User: The target is the Activator of Hsp90 ATPase homologue 1/2-like C-terminal domain-containing protein from Jannaschia.

Target sequence: MMQVFTVRRSRRFAQRPSRVFDAWLDPALRAQFETPEGSGMSHVTLATQEGESGEILIAPGDTEVGRMFDTIRILQPGRLAVVHGWGVFGGNPAMTMQNVFDVTPDGDGCTFTGTSQMVVLGEQPTEADVARGWDDMLDRFAGVLERTSQED

Starting minibinder: DDDDDDENDFVFDQLVDILRPMFAYLRNRLRDVPDDDPESVLSDETLKNAKKATEYVKKNADEDDEEQREEVEELEDLVDELEELQKELKKKQ

In silico complex, binder last:
């Protein structure tokens, strides 16, 4: 069975638009919300510029079970990123996605929106699972933003 | 300590959310592609790694949390099913 779905999550932040967008893509911060310690995931390569590719190793307890790959297709600094990705589980292609990250002014702060358009070869993850994963990641990202704002 | 318990719950939930769909996908591949070599879908090394990853998740589970115990049991059942399916398909070759 194959799934095709779109998940869209928005979060309002008190920081300025460009600060939020830059933090989302900052290689010094990404591991804290994208692949936190203990999560079973780690960055092998981080893409930072348009046209670059990144790779995440999925290895709980140092035991490889999969990999995720991505490529930055569009990057408009401070505003928009479009990233294409795919995942491999146990050597088997399992999913593809287009991830869109955008930030718009919203009062004194901004609204960050993440959108994932996915093809999943199988019954899991479901749309609800992916939405929960986004909510969890945005919660961690909010914590990173608070810590870095206080350190200014 | 409470901070350590919260970190274990986060680690546990993340690991389950990664492994459950991966194992379910591999199981369905083994069921739905009967002409493929079962080793090419689920190698002995991948099965060994699935078992190790599940044991790691189990070590991160709170034994007093019934929901977490049930999730570990589900992962263990999936891995057992993967092993059984792989063995059955190898006998048919």
């Amino acid at each position: 069975m194959m799934q095709v779905f779109t998940v869209r999550r928005s979060r309002r932040f008190a920081q300025r638009p460009s600060r939020v967008f830059d933090a989302w893509l900052d290689p010094a911060l990404r591991a804290q919300f994208e692949t936190p310690e203990g999560s079973g995931m780690s960055h092998v390569t981080l893409a930072t510029q348009e046209g670059e590719s990144g790779e995440i190793l999925i290895a709980p307890g140092d035991t490889e079970v999969g990999r995720m790959f991505d490529t930055i297709r569009i990057l408009q600094p401070g505003r928009l990123a479009v990233v294409h990705g795919w995942g491999v589980f146990g050597g088997n292609p399992a999913m593809t996605m287009q991830n869109v990250f955008d930030v718009t002014p919203d009062g004194d702060g901004c609204t960050f929106t993440g959108t994932s358009q996915m093809v999943v070869l199988g019954e899991q993850p479901t749309e609800a699972d992916v939405a929960r994963g986004w909510d969890d990641m945005l919660d961690r990202f909010a914590g990173v933003l608070e810590r870095t704002s206080q350190e200014d | 300590d409470d901070d350590d318990d919260d970190e274990n719950d986060f680690v546990f939930d993340q690991l389950v959310d990664i492994l459950r769909p991966m194992f379910a996908y591999l199981r369905n591949r083994l069921r739905d592609v009967p002409d493929d070599d079962p080793e090419s879908v689920l190698s002995d090394e991948t099965l060994k790694n699935a078992k190790k990853a599940t044991e790691y998740v189990k070590k991160n589970a709170d034994e007093d949390d019934e929901e977490q115990r049930e999730e570990v049991e589900e992962l263990e059942d999936l891995v057992d099913e993967l092993e059984e399916l792989q063995k059955e398909l190898k006998k048919k070759q």

All structures and binding effects here are computed estimates, pending experimental confirmation.

The first variant swaps P21D, M22I, L26R and R29W in the binder. Pro21 rests against target Gln124 and Pro125, and Met22 against target Val65 and Phe89. Leu26 grazes target Phe89 and Asn92, and Arg29 hydrogen-bonds to that asparagine. Is the effect on affinity positive, negative or null?

Advisor: Strongly negative, by prediction. No reliable bound arrangement emerges. Putting charges in place of nonpolar Pro21 and Leu26 may be costly, but the swaps cannot be judged separately.

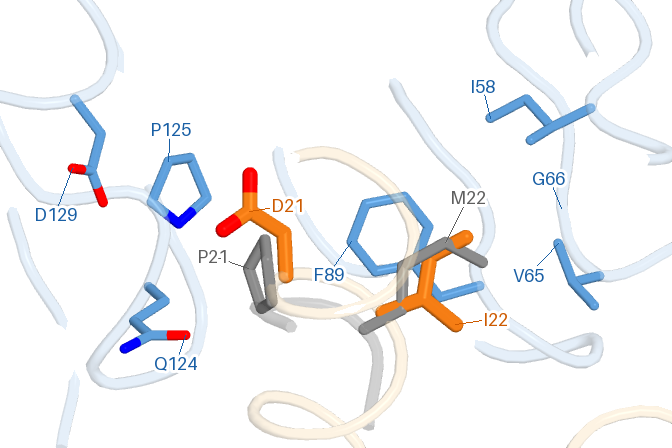
M22I and P21D near target Val65, Phe89, Gln124 and Pro125, with old side chains gray, new ones orange and target residues blue. Here and below, any dashes link polar atoms that lie close in one sampled model; a bond that most other predictions lack is treated as absent in the text.

User: Gln14 lies against target Ser39, and Ala24 just reaches target Gln124. Do Q14N and A24K leave binding unchanged?

Advisor: No, predicted binding goes up, making this the working design. Asn14 has no consistent partner, and Lys24 only brushes Gln124. Binder Arg20 is no longer close to target Arg132, perhaps easing repulsion, though binder Asp17 also loses its salt bridge to that arginine.

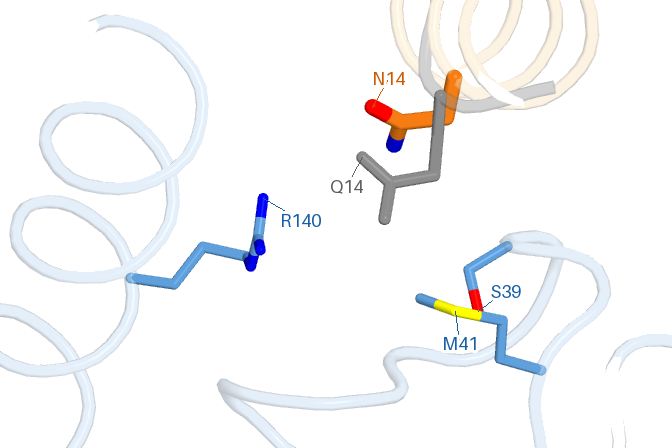
Q14N with target Ser39, Met41 and Arg140.

User: Phe10 leans on target Arg140, while Lys24 brushes target Gln124. Is a variant with F10M and K24S worse than the working design?

Advisor: Yes, it is predicted to be worse. Ser24 still skims Gln124, but Met10 loses hold of Arg140. A flat aromatic ring may suit arginine better than a flexible chain does, although either swap could contribute.

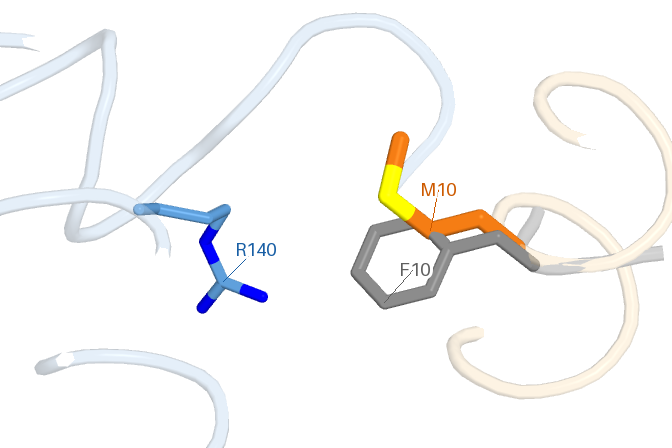
F10M with target Arg140.

User: Leu19 contacts target Val65, and Leu26 lies at the edge of target Phe89 and Asn92. How would you rate L19I with L26V?

Advisor: Sharply negative, most likely. Ile19 meets target Pro60 instead, while Val26 stays peripheral. Binder Met22 loses target Ile58, and binder Tyr25 loses Phe89. Both new side chains branch near the backbone, which may unsettle the helix and its packing.

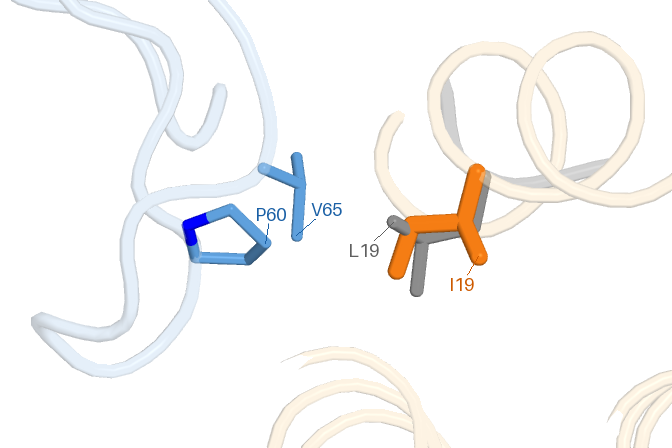
L19I with target Pro60 and Val65.

User: Leu15 sits on target Pro60. Asn49 contacts target Thr63 and hydrogen-bonds to the backbone of target Glu64. Does binding stay the same with L15F and N49A?

Advisor: No, it is expected to fall. Phe15 spreads across target Ser39, Gly40 and Pro60, but Ala49 cannot make the side-chain hydrogen bond. Again, binder Met22 and Tyr25 part from target Ile58 and Phe89, respectively. The missing bond or the larger ring could be responsible.

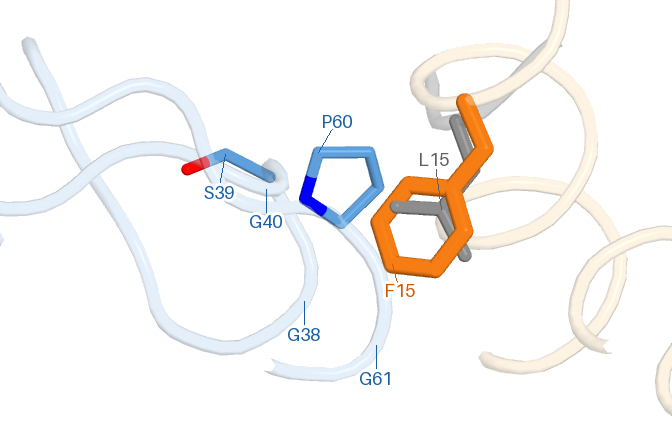
L15F with target Gly38, Ser39, Gly40, Pro60 and Gly61.

User: Val11 touches target Gly38, and Lys90 has no regular partner on the target. Would V11I with K90R bind less well?

Advisor: No, the predictions are comparable, and the working design stays. Ile11 touches the same glycine, and Arg90 remains out of contact. Both swaps preserve the chemistry, which probably explains the tolerance.

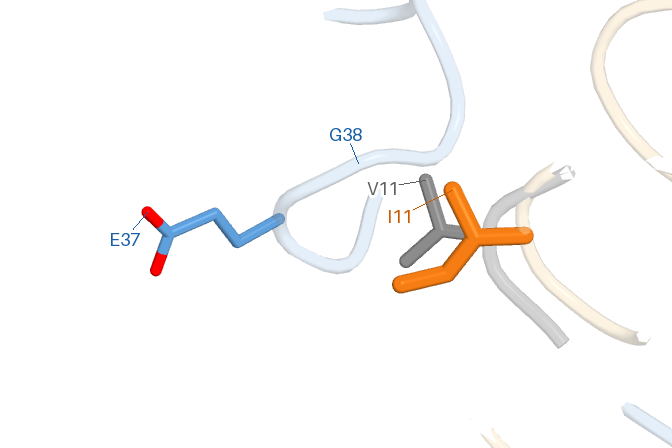
V11I with target Glu37 and Gly38.

User: Ser40, in a binder loop, grazes target Asn92, while Asn49 holds target Thr63 and the Glu64 backbone. Are S40Y and N49K positive, negative or null together?

Advisor: Very negative in the prediction. Tyr40 gains little contact, and binder Tyr25 comes off target Phe89. Lys49 keeps Thr63 but lacks the backbone bond. Both variants replacing Asn49 lose that bond, suggesting a short amide fits here, though neither isolates the swap.

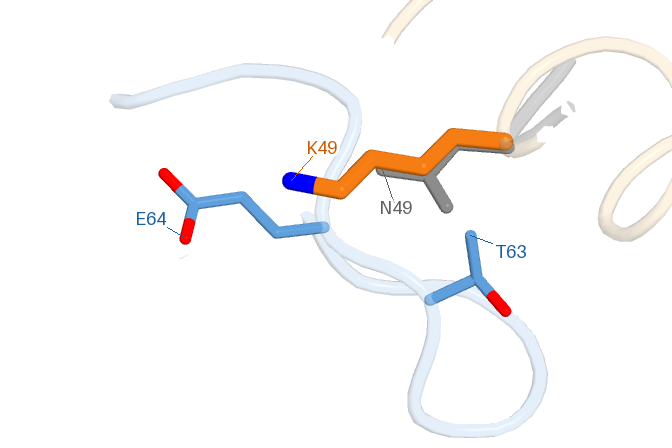
N49K with target Thr63 and Glu64.

User: L15K and R29Y replace the leucine on target Pro60 and the arginine bonded to target Asn92. Is binding unaffected?

Advisor: No, predicted binding drops steeply, and the binder's placement becomes uncertain. Burying a lysine's charge against proline is a plausible penalty, but Tyr29 may share the blame.

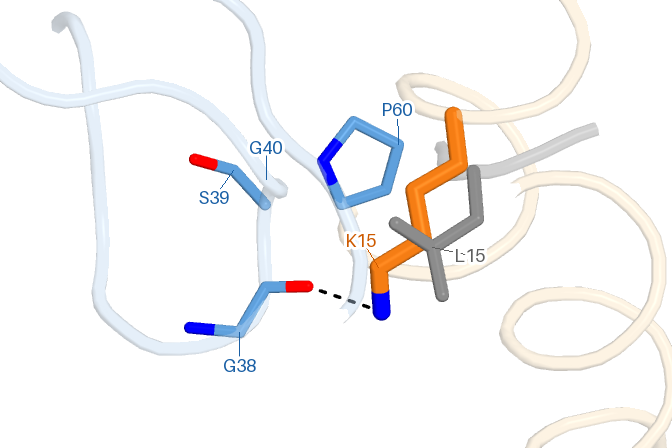
L15K with target Gly38, Ser39, Gly40 and Pro60.

User: Lys24 lightly touches target Gln124, and Arg29 bonds to target Asn92. Is the K24P, R29I variant weaker?

Advisor: Yes, weaker by prediction. Pro24 loses contact, Ile29 rests on Asn92 without a hydrogen bond, and binder Tyr25 leaves Asn92. Proline lacks the backbone NH that a helix uses, so it may distort this stretch.

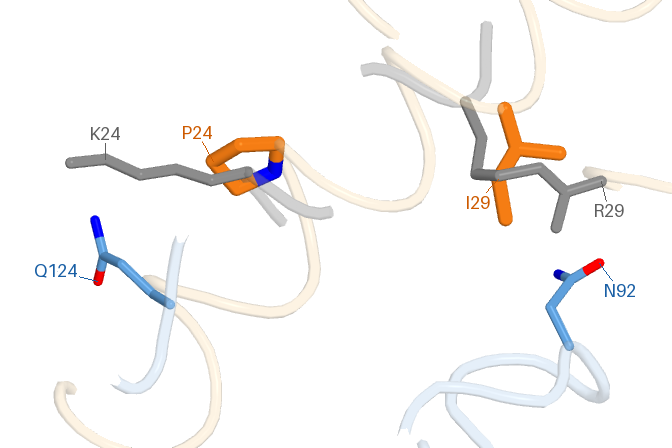
R29I and K24P with target Asn92 and Gln124.

User: Now K24P, again replacing the lysine beside target Gln124, comes with V41H. Val41's backbone hydrogen-bonds to target Asn92. What is your rating?

Advisor: Negative, most likely. Pro24 again has no stable contact, and His41 only grazes Asn92, with the bond gone. Binder Pro21 gains target Phe89 and Pro125, but helix strain or the lost loop bond may outweigh that.

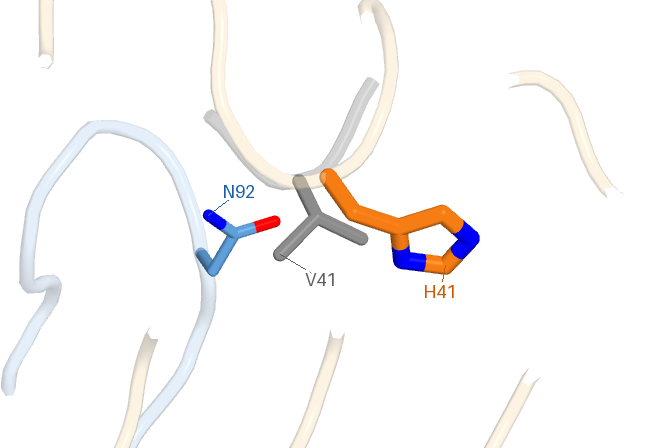
V41H with target Asn92.

User: Met22 nestles against target Ile58, Val65 and Phe89, and Asn28 skims target Glu123. Do M22I and N28S leave binding where it is?

Advisor: No, computed binding rises, and both swaps join the working design. Ile22 retains Val65 and Phe89 but not Ile58, and Ser28 has no lasting contact. The contacts don't explain the gain, though a less flexible hydrophobic side chain might help. M22I also appeared in the first variant, so that setback may have come from its companions.

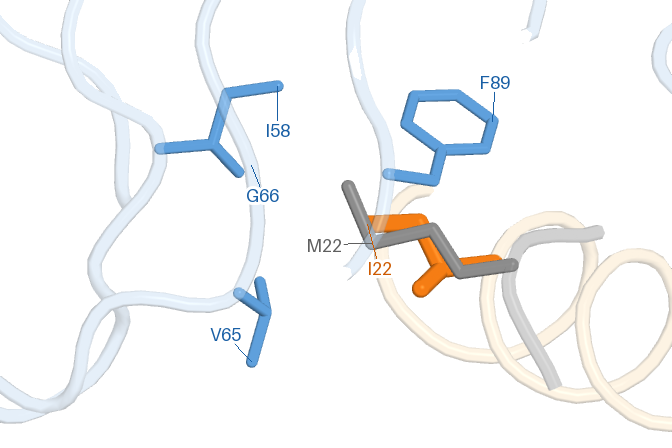
M22I with target Ile58, Val65, Gly66 and Phe89.

User: Lys24 is at the fringe of target Gln124, and Asp32 makes no consistent contact. Are K24S and D32L worse than the working design?

Advisor: Yes, predicted to be worse. Ser24 hydrogen-bonds to the Gln124 backbone, Leu32 brushes target Met1, and binder Arg27 forms a salt bridge with target Glu123. However, binder Val41 loses its bond to target Asn92. That loss, or a largely exposed leucine, may offset the additions.

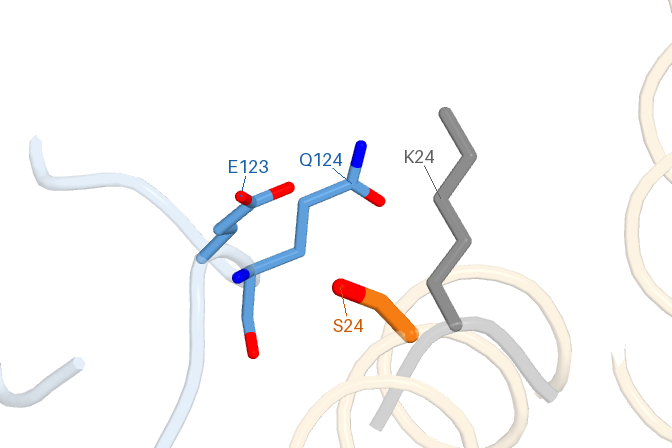
K24S with target Glu123 and Gln124.

User: Consider I22Q, K24Y, Y25W and K52D. Ile22 contacts target Val65 and Phe89, Lys24 grazes target Gln124, and Lys52 meets target Thr63. Tyr25 covers target Phe89, Asn92, Ala94 and Leu121 and bonds to the target's Pro93 backbone. Positive, negative or null?

Advisor: Heavily negative, as modelled. Gln22 and Asp52 keep the old partners, and Tyr24 settles on Gln124. Trp25 covers much the same patch but bonds to the Leu121 backbone, while binder Arg29 loses its bond to Asn92. Possible costs include polar glutamine on a hydrophobic surface and aspartate near the acidic target Glu64.

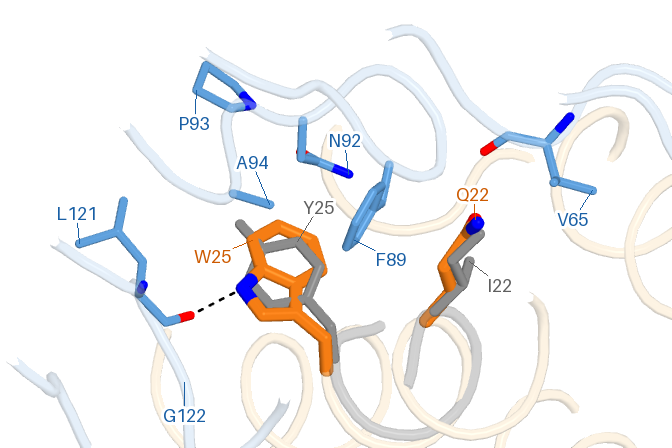
Y25W and I22Q with target Val65, Phe89, Asn92, Pro93, Ala94, Leu121 and Gly122.

User: Ile18 presses on target Met41, and Thr46 just touches target Gly90. Is binding unchanged by I18V and T46V?

Advisor: No, it goes down in the prediction. Val18 keeps Met41, and Val46 sits closer against Gly90. Binder Arg20 approaches target Arg132 again, so repulsion may contribute, but the direct contacts offer no clear cause.

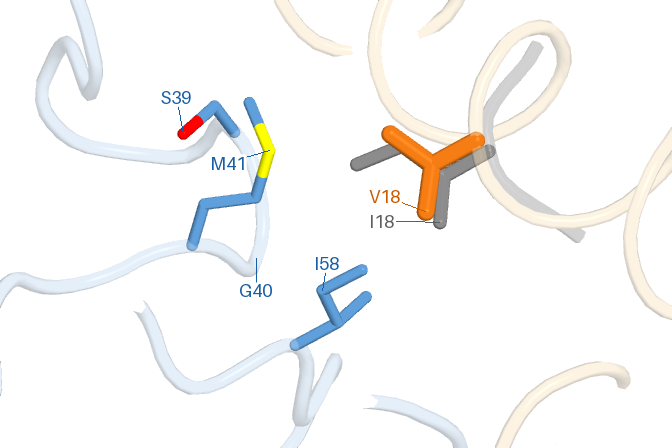
I18V with target Ser39, Gly40, Met41 and Ile58.

User: Ile22 sits against target Val65 and Phe89, while Asp32 has no fixed partner. Does I22V with D32E bind more weakly?

Advisor: Yes, that is the prediction. Val22 keeps both neighbours, and Glu32 hydrogen-bonds to the backbone of target Met1. Valine, one carbon smaller, may fill the hydrophobic patch less well, and a bond to a chain end may offer little compensation.

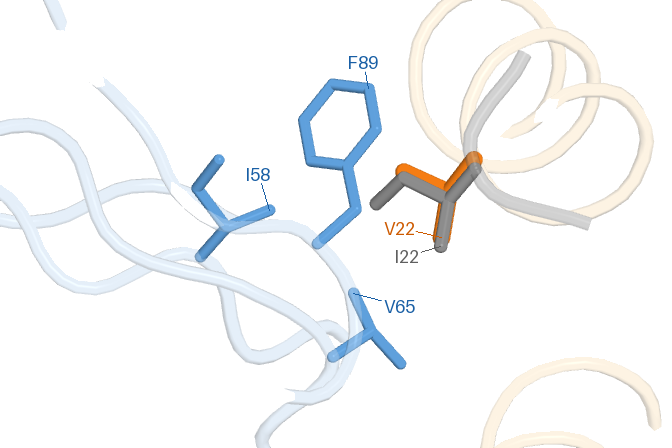
I22V with target Ile58, Val65 and Phe89.

User: How do you rate E7R, I18V, Y25F and E45Q? Glu7 and Glu45 lack steady contacts, and Ile18 rests on target Met41. Tyr25 spans target Phe89, Asn92, Ala94 and Leu121, bonding to the target's Pro93 backbone.

Advisor: Positive, most likely, and all four enter the working design. Arg7 forms a salt bridge with target Glu37, Val18 keeps Met41, and Gln45 stays out of contact. Phe25 retains Phe89, Asn92 and Ala94, trading Leu121 for target Gly122. Its bond to Pro93 is gone, as is binder Arg29's to Asn92, so neither seems essential. The salt bridge and reduced negative charge may help, but no swap is isolated. I18V has now appeared in both a predicted loss and a predicted gain.

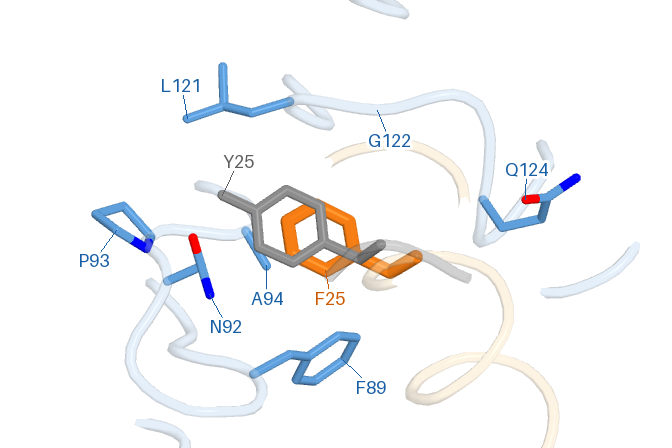
Y25F with target Phe89, Asn92, Pro93, Ala94, Leu121, Gly122 and Gln124.

User: Which design is best overall?

Advisor: This last one, with a confidently modelled interface and far better predicted binding than the start. It carries E7R, Q14N, I18V, M22I, A24K, Y25F, N28S and E45Q.

Final sequence: DDDDDDRNDFVFDNLVDVLRPIFKFLRSRLRDVPDDDPESVLSDQTLKNAKKATEYVKKNADEDDEEQREEVEELEDLVDELEELQKELKKKQ

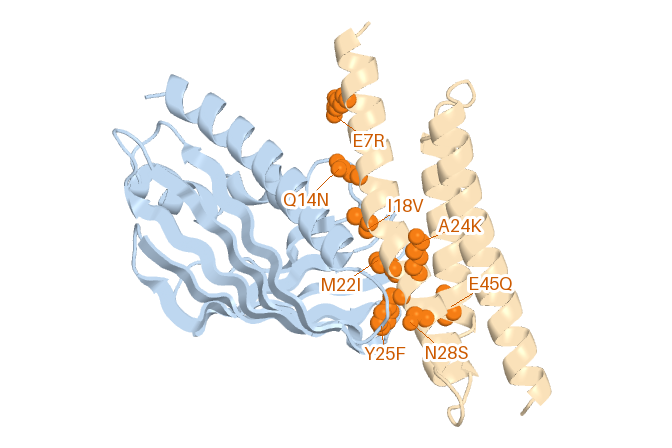
The final complex, with the target pale blue, the binder pale orange and side chains that differ from the start as orange spheres.

User: What does this target want from a binder?

Advisor: The predictions favor a hydrophobic face along the binder's first helix. Leu15 and Leu19 cover target Pro60, Val18 meets target Met41, and Ile22 fits against target Ile58, Val65 and Phe89. Aromatic rings flank them: Phe10 on target Pro36 and Arg140, and Phe25 on target Phe89, Asn92 and Ala94.

Around that face, they favor binder Arg7 opposite target Glu37, Lys24 beside target Gln124, and the Val41 backbone bonded to target Asn92. On the binder's second helix, Asn49 bonds to the target's Glu64 backbone, Lys52 meets target Thr63, and Tyr56 covers target Pro60 and Gly61.

They disfavor variants with charge at binder position 15, a polar or smaller side chain at 22, proline at 24, or replacements for Leu26, Arg29 or Asn49. Every swap came with others, so these preferences are inferences. Extra contacts alone do not ensure better predicted binding, and preserving the hydrophobic fit and backbone hydrogen bonds appears to matter more.